Substitutions in a nanobody designed against DNA polymerase III

The target was DNA polymerase III from Bifidobacterium pseudocatenulatum, or possibly one domain of it. The site combined helices and loops, with exposed hydrophobic side chains among polar ones.

Target sequence: MNDTTLLWLDIETTGLNPSHHALLEVAMRATRADLEPYAEYHAVLAYNGVTNDFIRGMHGPNGLLDECAGPDALPFSQAIRGMRDFVDGLPDGEIVPAGSSVRFDRDWLDHISPGILARCSHRSFDVSSMLIANRLWDGPDAPEKTTDHRAEHCLDDELNVARWLRDVIWAR

Starting nanobody: QVQLVESGGGLVQAGGSLRLSCAASGSDSPPEIMGWYRQAPGKQRELVAAIDLLGYIVYADSVKGRFTLSRDNAKNTVYLQMNSLKPEDTAVYYCNVQDEEEYWGQGTQVTVSS

Predicted structure:
């Protein structure tokens, strides 16, 4: 249990279907039970393709679409290799993917490259499930989220929620 | 073939509230994106708010903090709660649903009197 690695994941995409849509950004952070990141990976992927009003509304103001079109964005294959190397390099032992509604991120990554999360447990540490339980059992209000839809900021929010769950809900 | 049924429009005084709803039928699964556009006379149709299956929402800048969008996937229905309404919110509001195809409602008039 204490040796478990939590692999915090967030992706940003042009849509919900990996067969029809593109990955734009990925952030990964490894923590132990202390919820303190000890390793991280981040990539913005090259994209100049079609967008709709929803994607422009979500990823225009936060600068992500501009970064995806910019010179520093990574080709898809390079981002895939980076993610795989990051996860393969994590310590031996159990790796549990973590995040908010993290099934989406897992399914997306498994679709585009099954090798990325091949070392990971089939189970997930999903803060959204714990927040549902908190609401159902009349717990206190959870922290507010920044919600600018940048992968690194989304992970900041998810870790903040996880620390709050540990320190406020589980300490009771 | 997806069919959209809109309701909830009408006349309201400035500062008042309205709630729009749009139910999608004829689909076996919830649509990927549901939302609302509006078109005032002589203006182009503009996005008001849209929500995806994960609950992520985009709002037009002009409505942030006043309008709240939500969806009920069990009923394939999207709701727009419009608070603190202003005369410039007067428009025909159109439900929009995006899946493999894009679908539009017939529109519902919202009129905000000063």
């Amino acid at each position: 249990m204490n040796d478990t690695t939590l692999l915090w994941l967030d992706i940003e995409t042009t849509g919900l279907n990996p067969s029809h849509h593109a990955l734009l950004e990925v952030a990964m952070r490894a923590t132990r039970a202390d919820l303190e990141p000890y390793a991280e990976y981040h990539a913005v992927l090259a994209y100049n393709g079609v967008t709709n009003d929803f994607i422009r509304g979500m990823h225009g103001p936060n600068g992500l679409l501009d970064e995806c079109a910019g010179p520093d964005a990574l080709p898809f294959s390079q981002a895939i290799r980076g993610m795989r190397d990051f996860v393969d390099g994590l310590p031996d032992g159990e790796i549990v993917p973590a995040g908010s509604s993290v099934r989406f991120d897992r399914d997306w990554l498994d679709h585009i490259s099954p090798g990325i999360l091949a070392r990971c447990s089939h189970r997930s540490f999903d803060v959204s499930s714990m927040l549902i339980a908190n609401r159902l059992w009349d717990g206190p209000d959870a922290p507010e989220k920044t919600t600018d839809h940048r992968a690194e900021h989304c992970l900041d929010d998810e870790l903040n929620v996880a620390r709050w769950l540990r320190d406020v809900i589980w300490a009771r | 073939q997806v069919q959209l049924v809109e309701s909830g429009g009408g006349l309201v005084q400035a500062g008042g509230s309205l709630r729009l709803s749009c139910a999608a039928s004829g689909s076996d699964s919830p649509p990927e994106i549901m939302g609302w556009y509006r078109q005032a006379p002589g203006k182009q149709r503009e996005l008001v708010a849209a929500i995806d299956l994960l609950g992520y929402i985009v709002y037009a800048d002009s409505v942030k903090g006043r309008f709240t969008l939500s969806r009920d996937n069990a009923k394939n229905t999207v709701y727009l709660q419009m608070n603190s309404l202003k005369p410039e919110d007067t428009a025909v509001y159109y439900c929009n649903v995006q899946d493999e195809e894009e679908y539009w409602g017939q529109g519902t008039q919202v009129t905000v009197s000063s």

Residues are numbered sequentially along each chain, not by an antibody scheme. All structures and effects on binding were computed, not measured.

At the start, the binder's Ile33 in CDR1 and Ala50, Asp52 and Val58 in CDR2 gathered around the target's helical Phe54. Binder residues Glu32, Leu53 and Leu54 met the target's Leu16 in a loop, while framework Tyr37 and Leu47 lay against the target's Asp53. Each mutant was made from, and compared with, the best design so far, called the working design.

The first mutant combined p.Ile51Tyr, p.Ile57Leu and p.Gln98Thr, and was predicted to be severely damaging. In CDR3, Gln98 had hydrogen-bonded to the target's Asn52, whereas in CDR2, Ile51 had only grazed the target's Phe54 and Ile57 had made no lasting contact. The mutant could not be placed reliably on the target. Threonine may have been too short for the bond, or tyrosine too bulky for its surroundings.

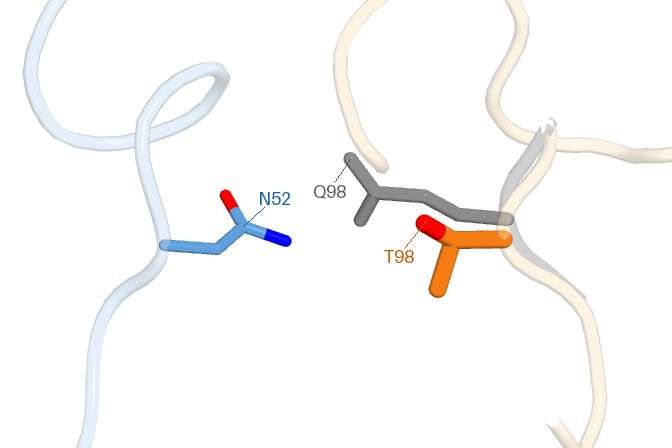
The p.Gln98Thr substitution overlaid on the earlier pose, with the old side chain gray, the new one orange and target Asn52 blue. Dashes in these pictures mark polar contacts in a single prediction; a bond that most other predictions lack is treated as absent in the text.

Together, p.Ile33Trp, p.Ala50Glu and p.Asp52Thr were predicted to impair binding greatly. All three original residues had touched the target's Phe54, and no trustworthy pose remained. A large indole and a new charge could each be hard to fit beside that ring.

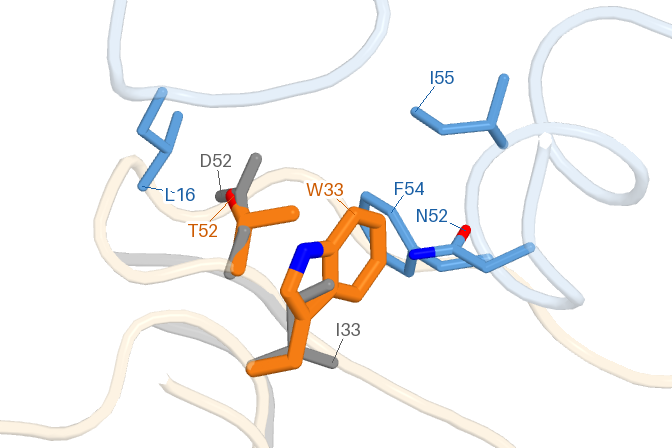
Substitutions p.Ile33Trp and p.Asp52Thr on the earlier pose, with target Leu16, Asn52, Phe54 and Ile55.

With p.Leu54Arg and p.Glu100Leu, the modelled interface improved, and both entered the working design. Arg54 kept the leucine's contacts with the target's Leu16 and Phe104, as arginine's long hydrocarbon stem allows. In CDR3, Glu100 had lacked a stable partner, but Leu100 rested against the target's His20. That added contact was a plausible source of the gain, although neither substitution was tested alone.

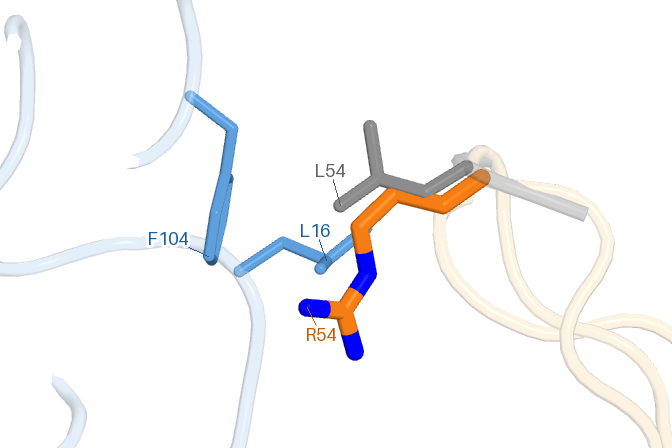
The p.Leu54Arg substitution beside target Leu16 and Phe104.

A mutant carrying p.Ile51Trp, p.Arg54Leu and p.Tyr56Phe was expected to be a far weaker binder. Tyr56 in CDR2 had lain against the target's Met58 and His149, but the new contacts could not be assigned with confidence. Because leucine had already served at binder position 54, suspicion fell more on the bulk of Trp51 or the missing tyrosine hydroxyl.

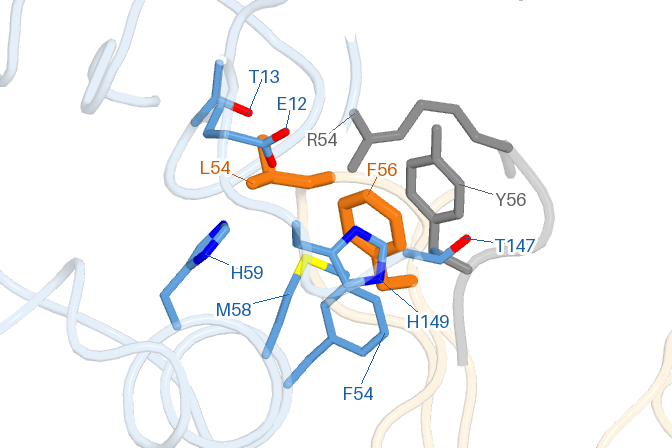
Substitutions p.Tyr56Phe and p.Arg54Leu on the earlier pose, with target residues including Phe54, Met58 and His149.

On its own, p.Gln98Glu was predicted to be tolerated, with no clear gain, and was not retained. Gln98 by now only brushed the target's Asn52, whereas glutamate pressed against it and formed a hydrogen bond. A carboxylate is a good acceptor for an amide, but the cost of shedding its water may have cancelled the benefit.

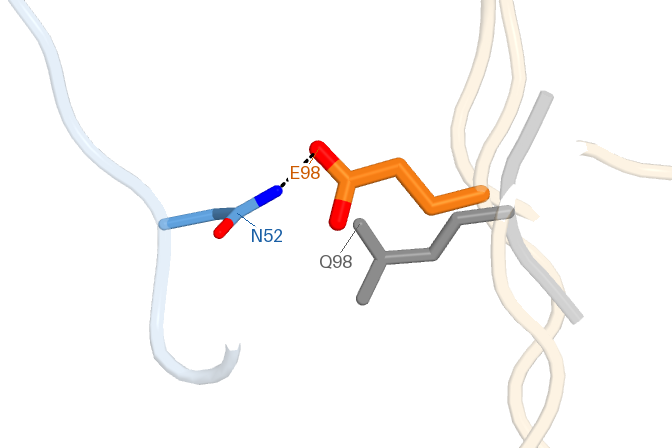
The p.Gln98Glu substitution next to target Asn52.

When p.Gln98Glu returned alongside p.Asp52Asn and p.Ile57Thr, the set was predicted to be advantageous, and all three were carried forward. Glu98 again bonded to the target's Asn52. The binder's own Asn52 touched the target's Phe54 as aspartate had, and binder position 57 still had no regular partner. Since Glu98 alone had been neutral, the CDR2 substitutions probably contributed, perhaps because an uncharged amide sits more comfortably than a carboxylate beside an aromatic ring.

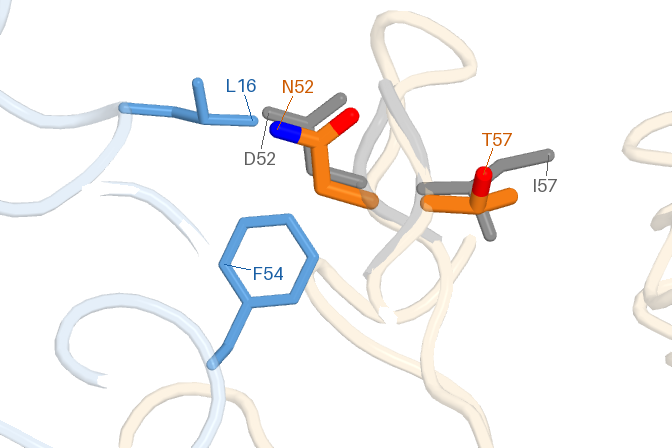
Substitutions p.Asp52Asn and p.Ile57Thr, with target Leu16 and Phe54.

The combination of p.Arg54Leu, p.Gly55Arg and p.Glu102Gln left predicted binding essentially unchanged and was set aside. Leu54 reached the target's Leu16 but lacked arginine's contact with Phe104. Binder positions 55 in CDR2 and 102 in CDR3 engaged nothing consistently, before or after. A neutral total like this can conceal opposing effects.

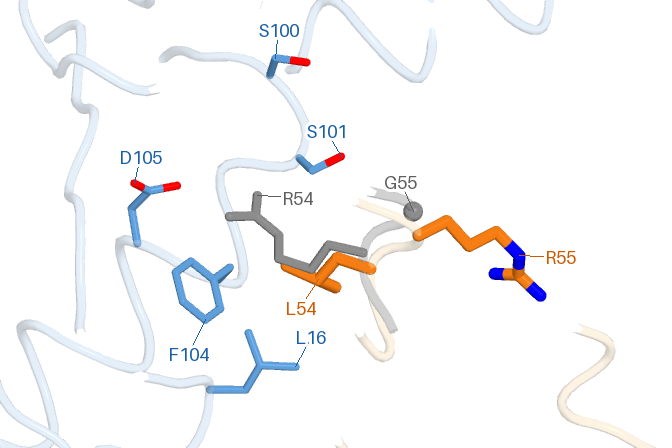
Substitutions p.Arg54Leu and p.Gly55Arg, with target Leu16, Ser100, Ser101, Phe104 and Asp105.

After p.Asn52Pro and p.Leu53Ile, the modelled interface deteriorated sharply. The binder's Asn52 had met the target's Phe54, and Leu53 its Leu16, but the mutant found no dependable placement. Proline restricts the backbone and isoleucine branches close to it, so either might have distorted CDR2.

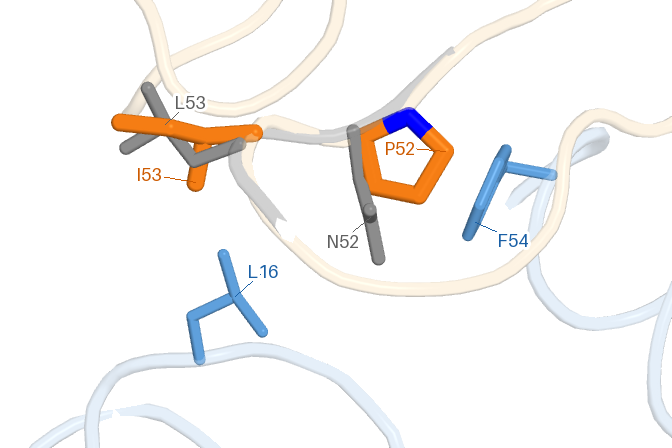
Substitutions p.Asn52Pro and p.Leu53Ile on the earlier pose, with target Leu16 and Phe54.

Tested alone, p.Glu102Gln was predicted to improve binding and joined the working design. Neither side chain held a persistent contact with the target, so direct contacts did not explain the gain. Removing a negative charge might have eased longer-range repulsion from this acidic target. The result also suggested that p.Arg54Leu and p.Gly55Arg, taken together, had earlier masked a benefit.

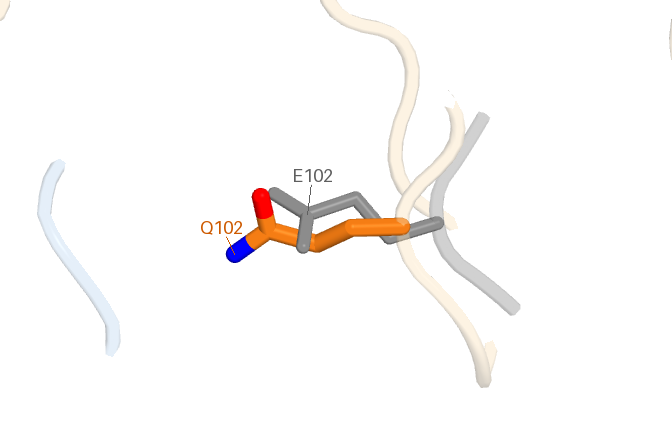
The p.Glu102Gln substitution, with no target residue near enough to draw.

The pair p.Asn52Met and p.Glu98Asn was predicted to be highly damaging. In the working design, the binder's Asn52 now touched both Leu16 and Phe54 of the target, and Glu98 bonded to the target's Asn52. No credible pose emerged for the mutant. Methionine may have crowded the first site, while the shorter asparagine may have failed to span the second.

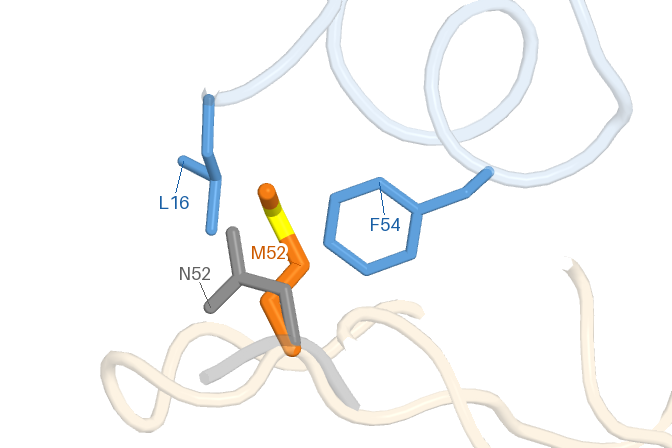
The p.Asn52Met substitution on the earlier pose, with target Leu16 and Phe54.

Introducing p.Asn52Asp, p.Arg54Pro and p.Tyr56Met gave what was expected to be a much weaker binder. Between them, the original CDR2 residues had covered the target's Leu16, Phe54, Met58, Phe104 and His149; where their replacements sat was uncertain. Aspartate had been accommodated in the starting design, making the rigid proline or the loss of the tyrosine ring likelier causes.

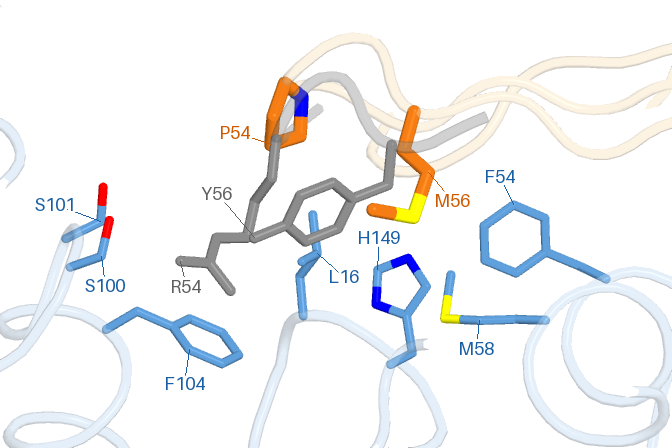
Substitutions p.Tyr56Met and p.Arg54Pro, with target residues including Leu16, Met58, Phe104 and His149.

The mutant with p.Val58Ile, p.Glu98Ser and p.Leu100Phe was expected to be a weaker binder. Ile58 preserved valine's contacts with the target's Phe54, Gly57 and Met58. In CDR3, however, Ser98 lost hold of the target's Asn52 and Phe100 of its His20, and framework Leu47 also parted from the target's Asp53. Serine was probably too short, and the flat phenyl ring may have fitted less well than leucine.

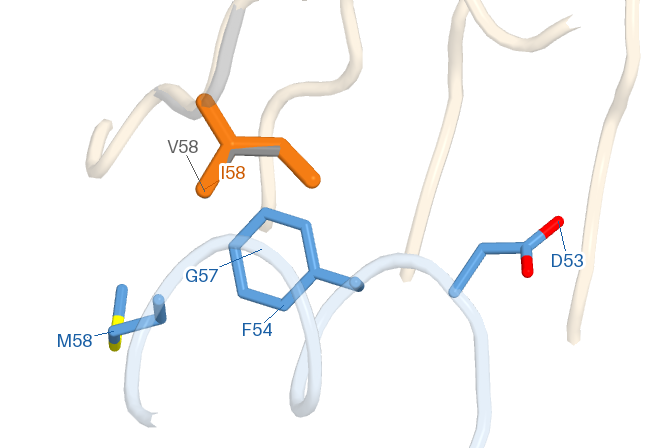
The p.Val58Ile substitution beside target Asp53, Phe54, Gly57 and Met58.

Pairing p.Leu53Phe with p.Glu98Arg was predicted to impair binding severely. Phe53 still met the target's Leu16, and Arg98 still touched the target's Asn52, but without the hydrogen bond. The binder's Ala50 also lost contact with the target's Phe54. Swapping an acceptor for a long, positive donor may have spoiled the polar pairing, while the larger ring may have shifted CDR2.

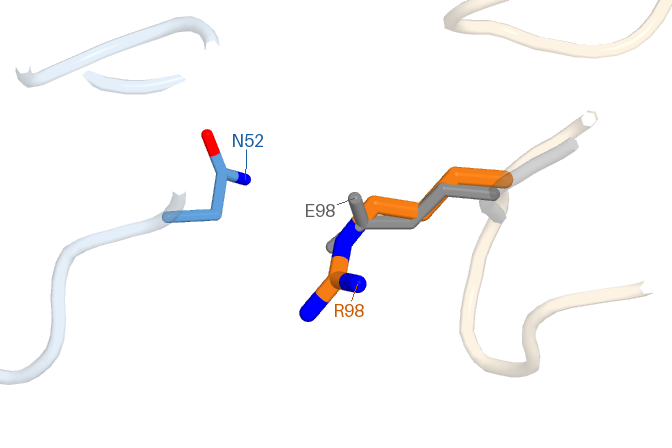
The p.Glu98Arg substitution next to target Asn52.

By itself, p.Arg54Glu was predicted to be very damaging. Arg54 had rested on the target's Leu16 and Phe104, and with glutamate the binder could no longer be positioned with any certainty. A carboxylate on a shorter stem probably suited that hydrophobic patch poorly, and may also have been repelled by the target's nearby Asp105.

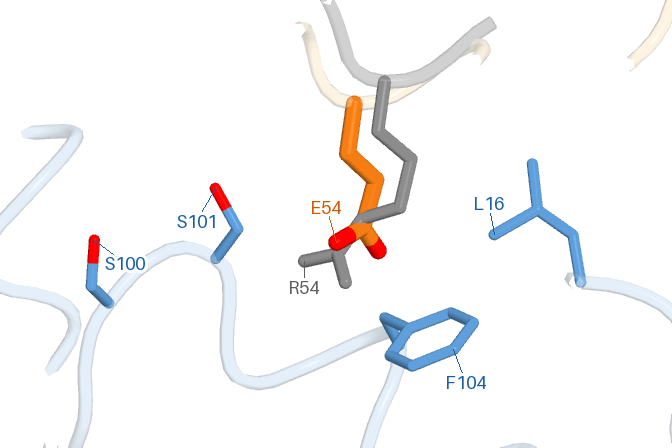
The p.Arg54Glu substitution, with target Leu16, Ser100, Ser101 and Phe104.

With p.Ile33Tyr and p.Leu53Tyr, the modelled interface deteriorated. The tyrosines retained the respective target partners, Phe54 and Leu16, but elsewhere Ala50 separated from the target's Phe54 and Glu98 lost its bond to the target's Asn52. Both mutants with a ring at binder position 53 had thus lost the Ala50 contact, suggesting that bulk there displaced neighbouring residues.

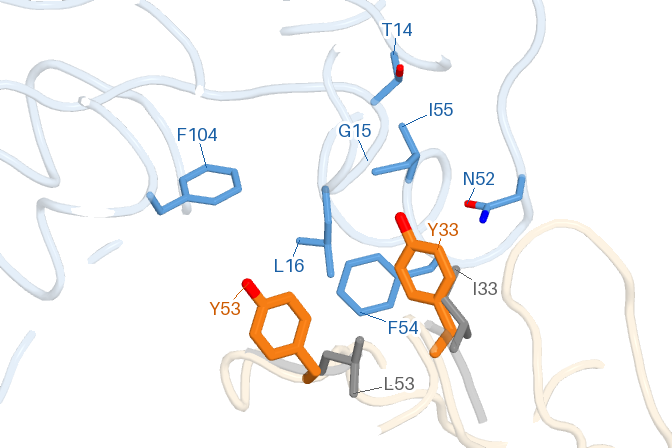
Substitutions p.Ile33Tyr and p.Leu53Tyr, with target residues including Leu16, Asn52, Phe54 and Phe104.

Combining p.Ile33Phe and p.Asn52Ser was predicted to impair binding heavily. Both new side chains still touched the target's Phe54, but serine lacked asparagine's contact with the target's Leu16. It may have been too small to bridge the two, and a ring at binder position 33 may have fitted poorly despite staying in contact.

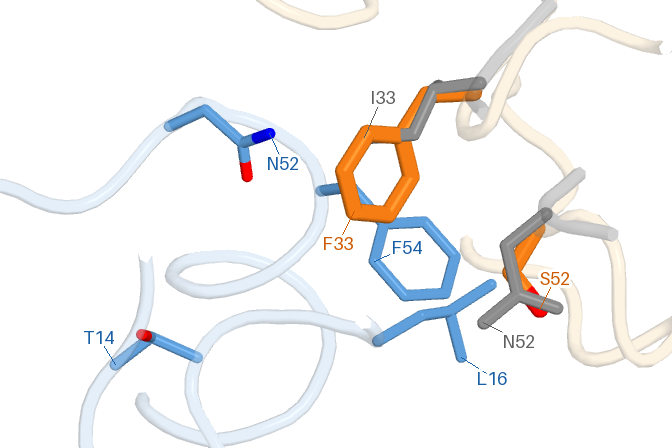
Substitutions p.Ile33Phe and p.Asn52Ser, with target Thr14, Leu16, Asn52 and Phe54.

A mutant bearing p.Ile33Leu, p.Arg54Tyr and p.Val58Ile was expected to bind far more weakly. Leu33 stayed against the target's Phe54, and Tyr54 against its Leu16 and Phe104. Ile58, however, no longer met the target's Met58, and the bond from Glu98 to the target's Asn52 disappeared. Because Ile58 had kept that methionine contact in an earlier mutant, the altered shapes may have jointly shifted the binder.

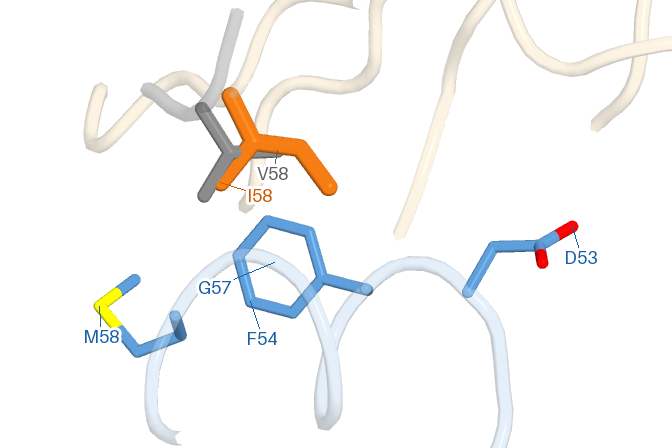
The p.Val58Ile substitution, with target Asp53, Phe54, Gly57 and Met58.

Following p.Ile51Val and p.Arg54Ser, the modelled interface deteriorated drastically. Ile51 had only skimmed the target's Phe54, while Arg54 had covered its Leu16 and Phe104, and the mutant had no convincing pose. Serine was probably too small to cover that patch, although trimming binder position 51 could also have loosened the support beneath CDR2.

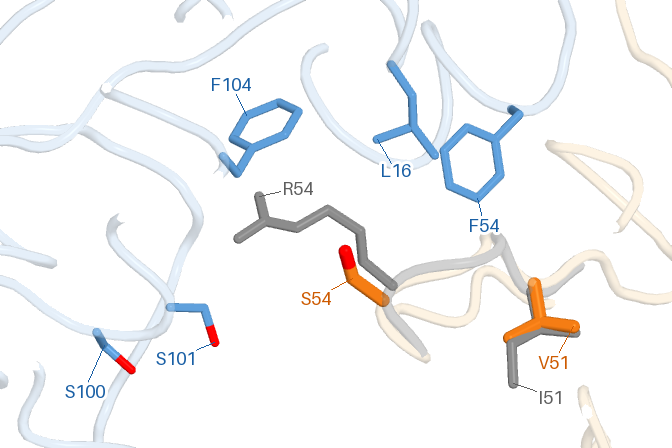
Substitutions p.Arg54Ser and p.Ile51Val, with target Leu16, Phe54, Ser100, Ser101 and Phe104.

The best design overall carried p.Asp52Asn, p.Leu54Arg, p.Ile57Thr, p.Gln98Glu, p.Glu100Leu and p.Glu102Gln. It was expected to be a far stronger binder than the starting nanobody, and its interface was modelled with confidence.

Final nanobody: QVQLVESGGGLVQAGGSLRLSCAASGSDSPPEIMGWYRQAPGKQRELVAAINLRGYTVYADSVKGRFTLSRDNAKNTVYLQMNSLKPEDTAVYYCNVEDLEQYWGQGTQVTVSS

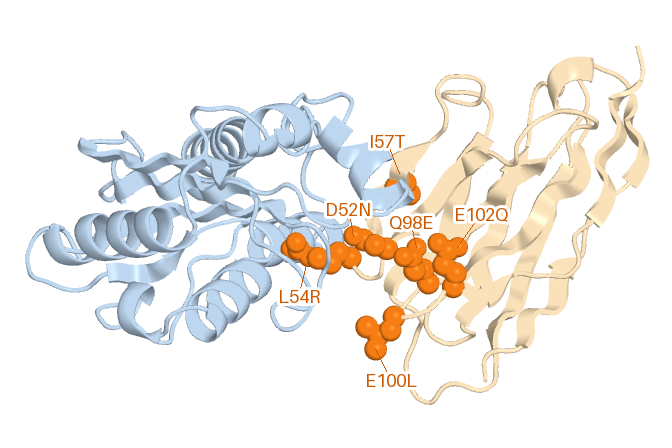
The final complex, with the target pale blue, the binder pale orange and the side chains that differ from the start as orange spheres.

The predictions favored a close fit around the target's Phe54 and Leu16. The binder's Ile33, Ala50 and Val58 supplied aliphatic contacts to the first, Leu53 met the second, and the compact, neutral Asn52 bridged both. Binder position 54 did best with arginine lying over the target's Leu16 and Phe104, though leucine was workable, and Tyr56 covered the target's Met58 and His149. In CDR3, the preferred side chains were a glutamate at 98, long enough to accept a hydrogen bond from the target's Asn52, a leucine at 100 against its His20, and an uncharged glutamine at 102. Hydrogen bonds from the binder's Glu32 to the backbone of target Leu16, and from its Tyr37 to target Asp53, were present but never probed by substitution.

The predictions argued most directly against glutamate at binder position 54. They also disfavored mutants with aromatic rings at binder positions 33, 51 or 53, proline in CDR2, serine at 52 or 54, or a short or positive side chain at 98, although those substitutions always came with others and so could not be blamed individually.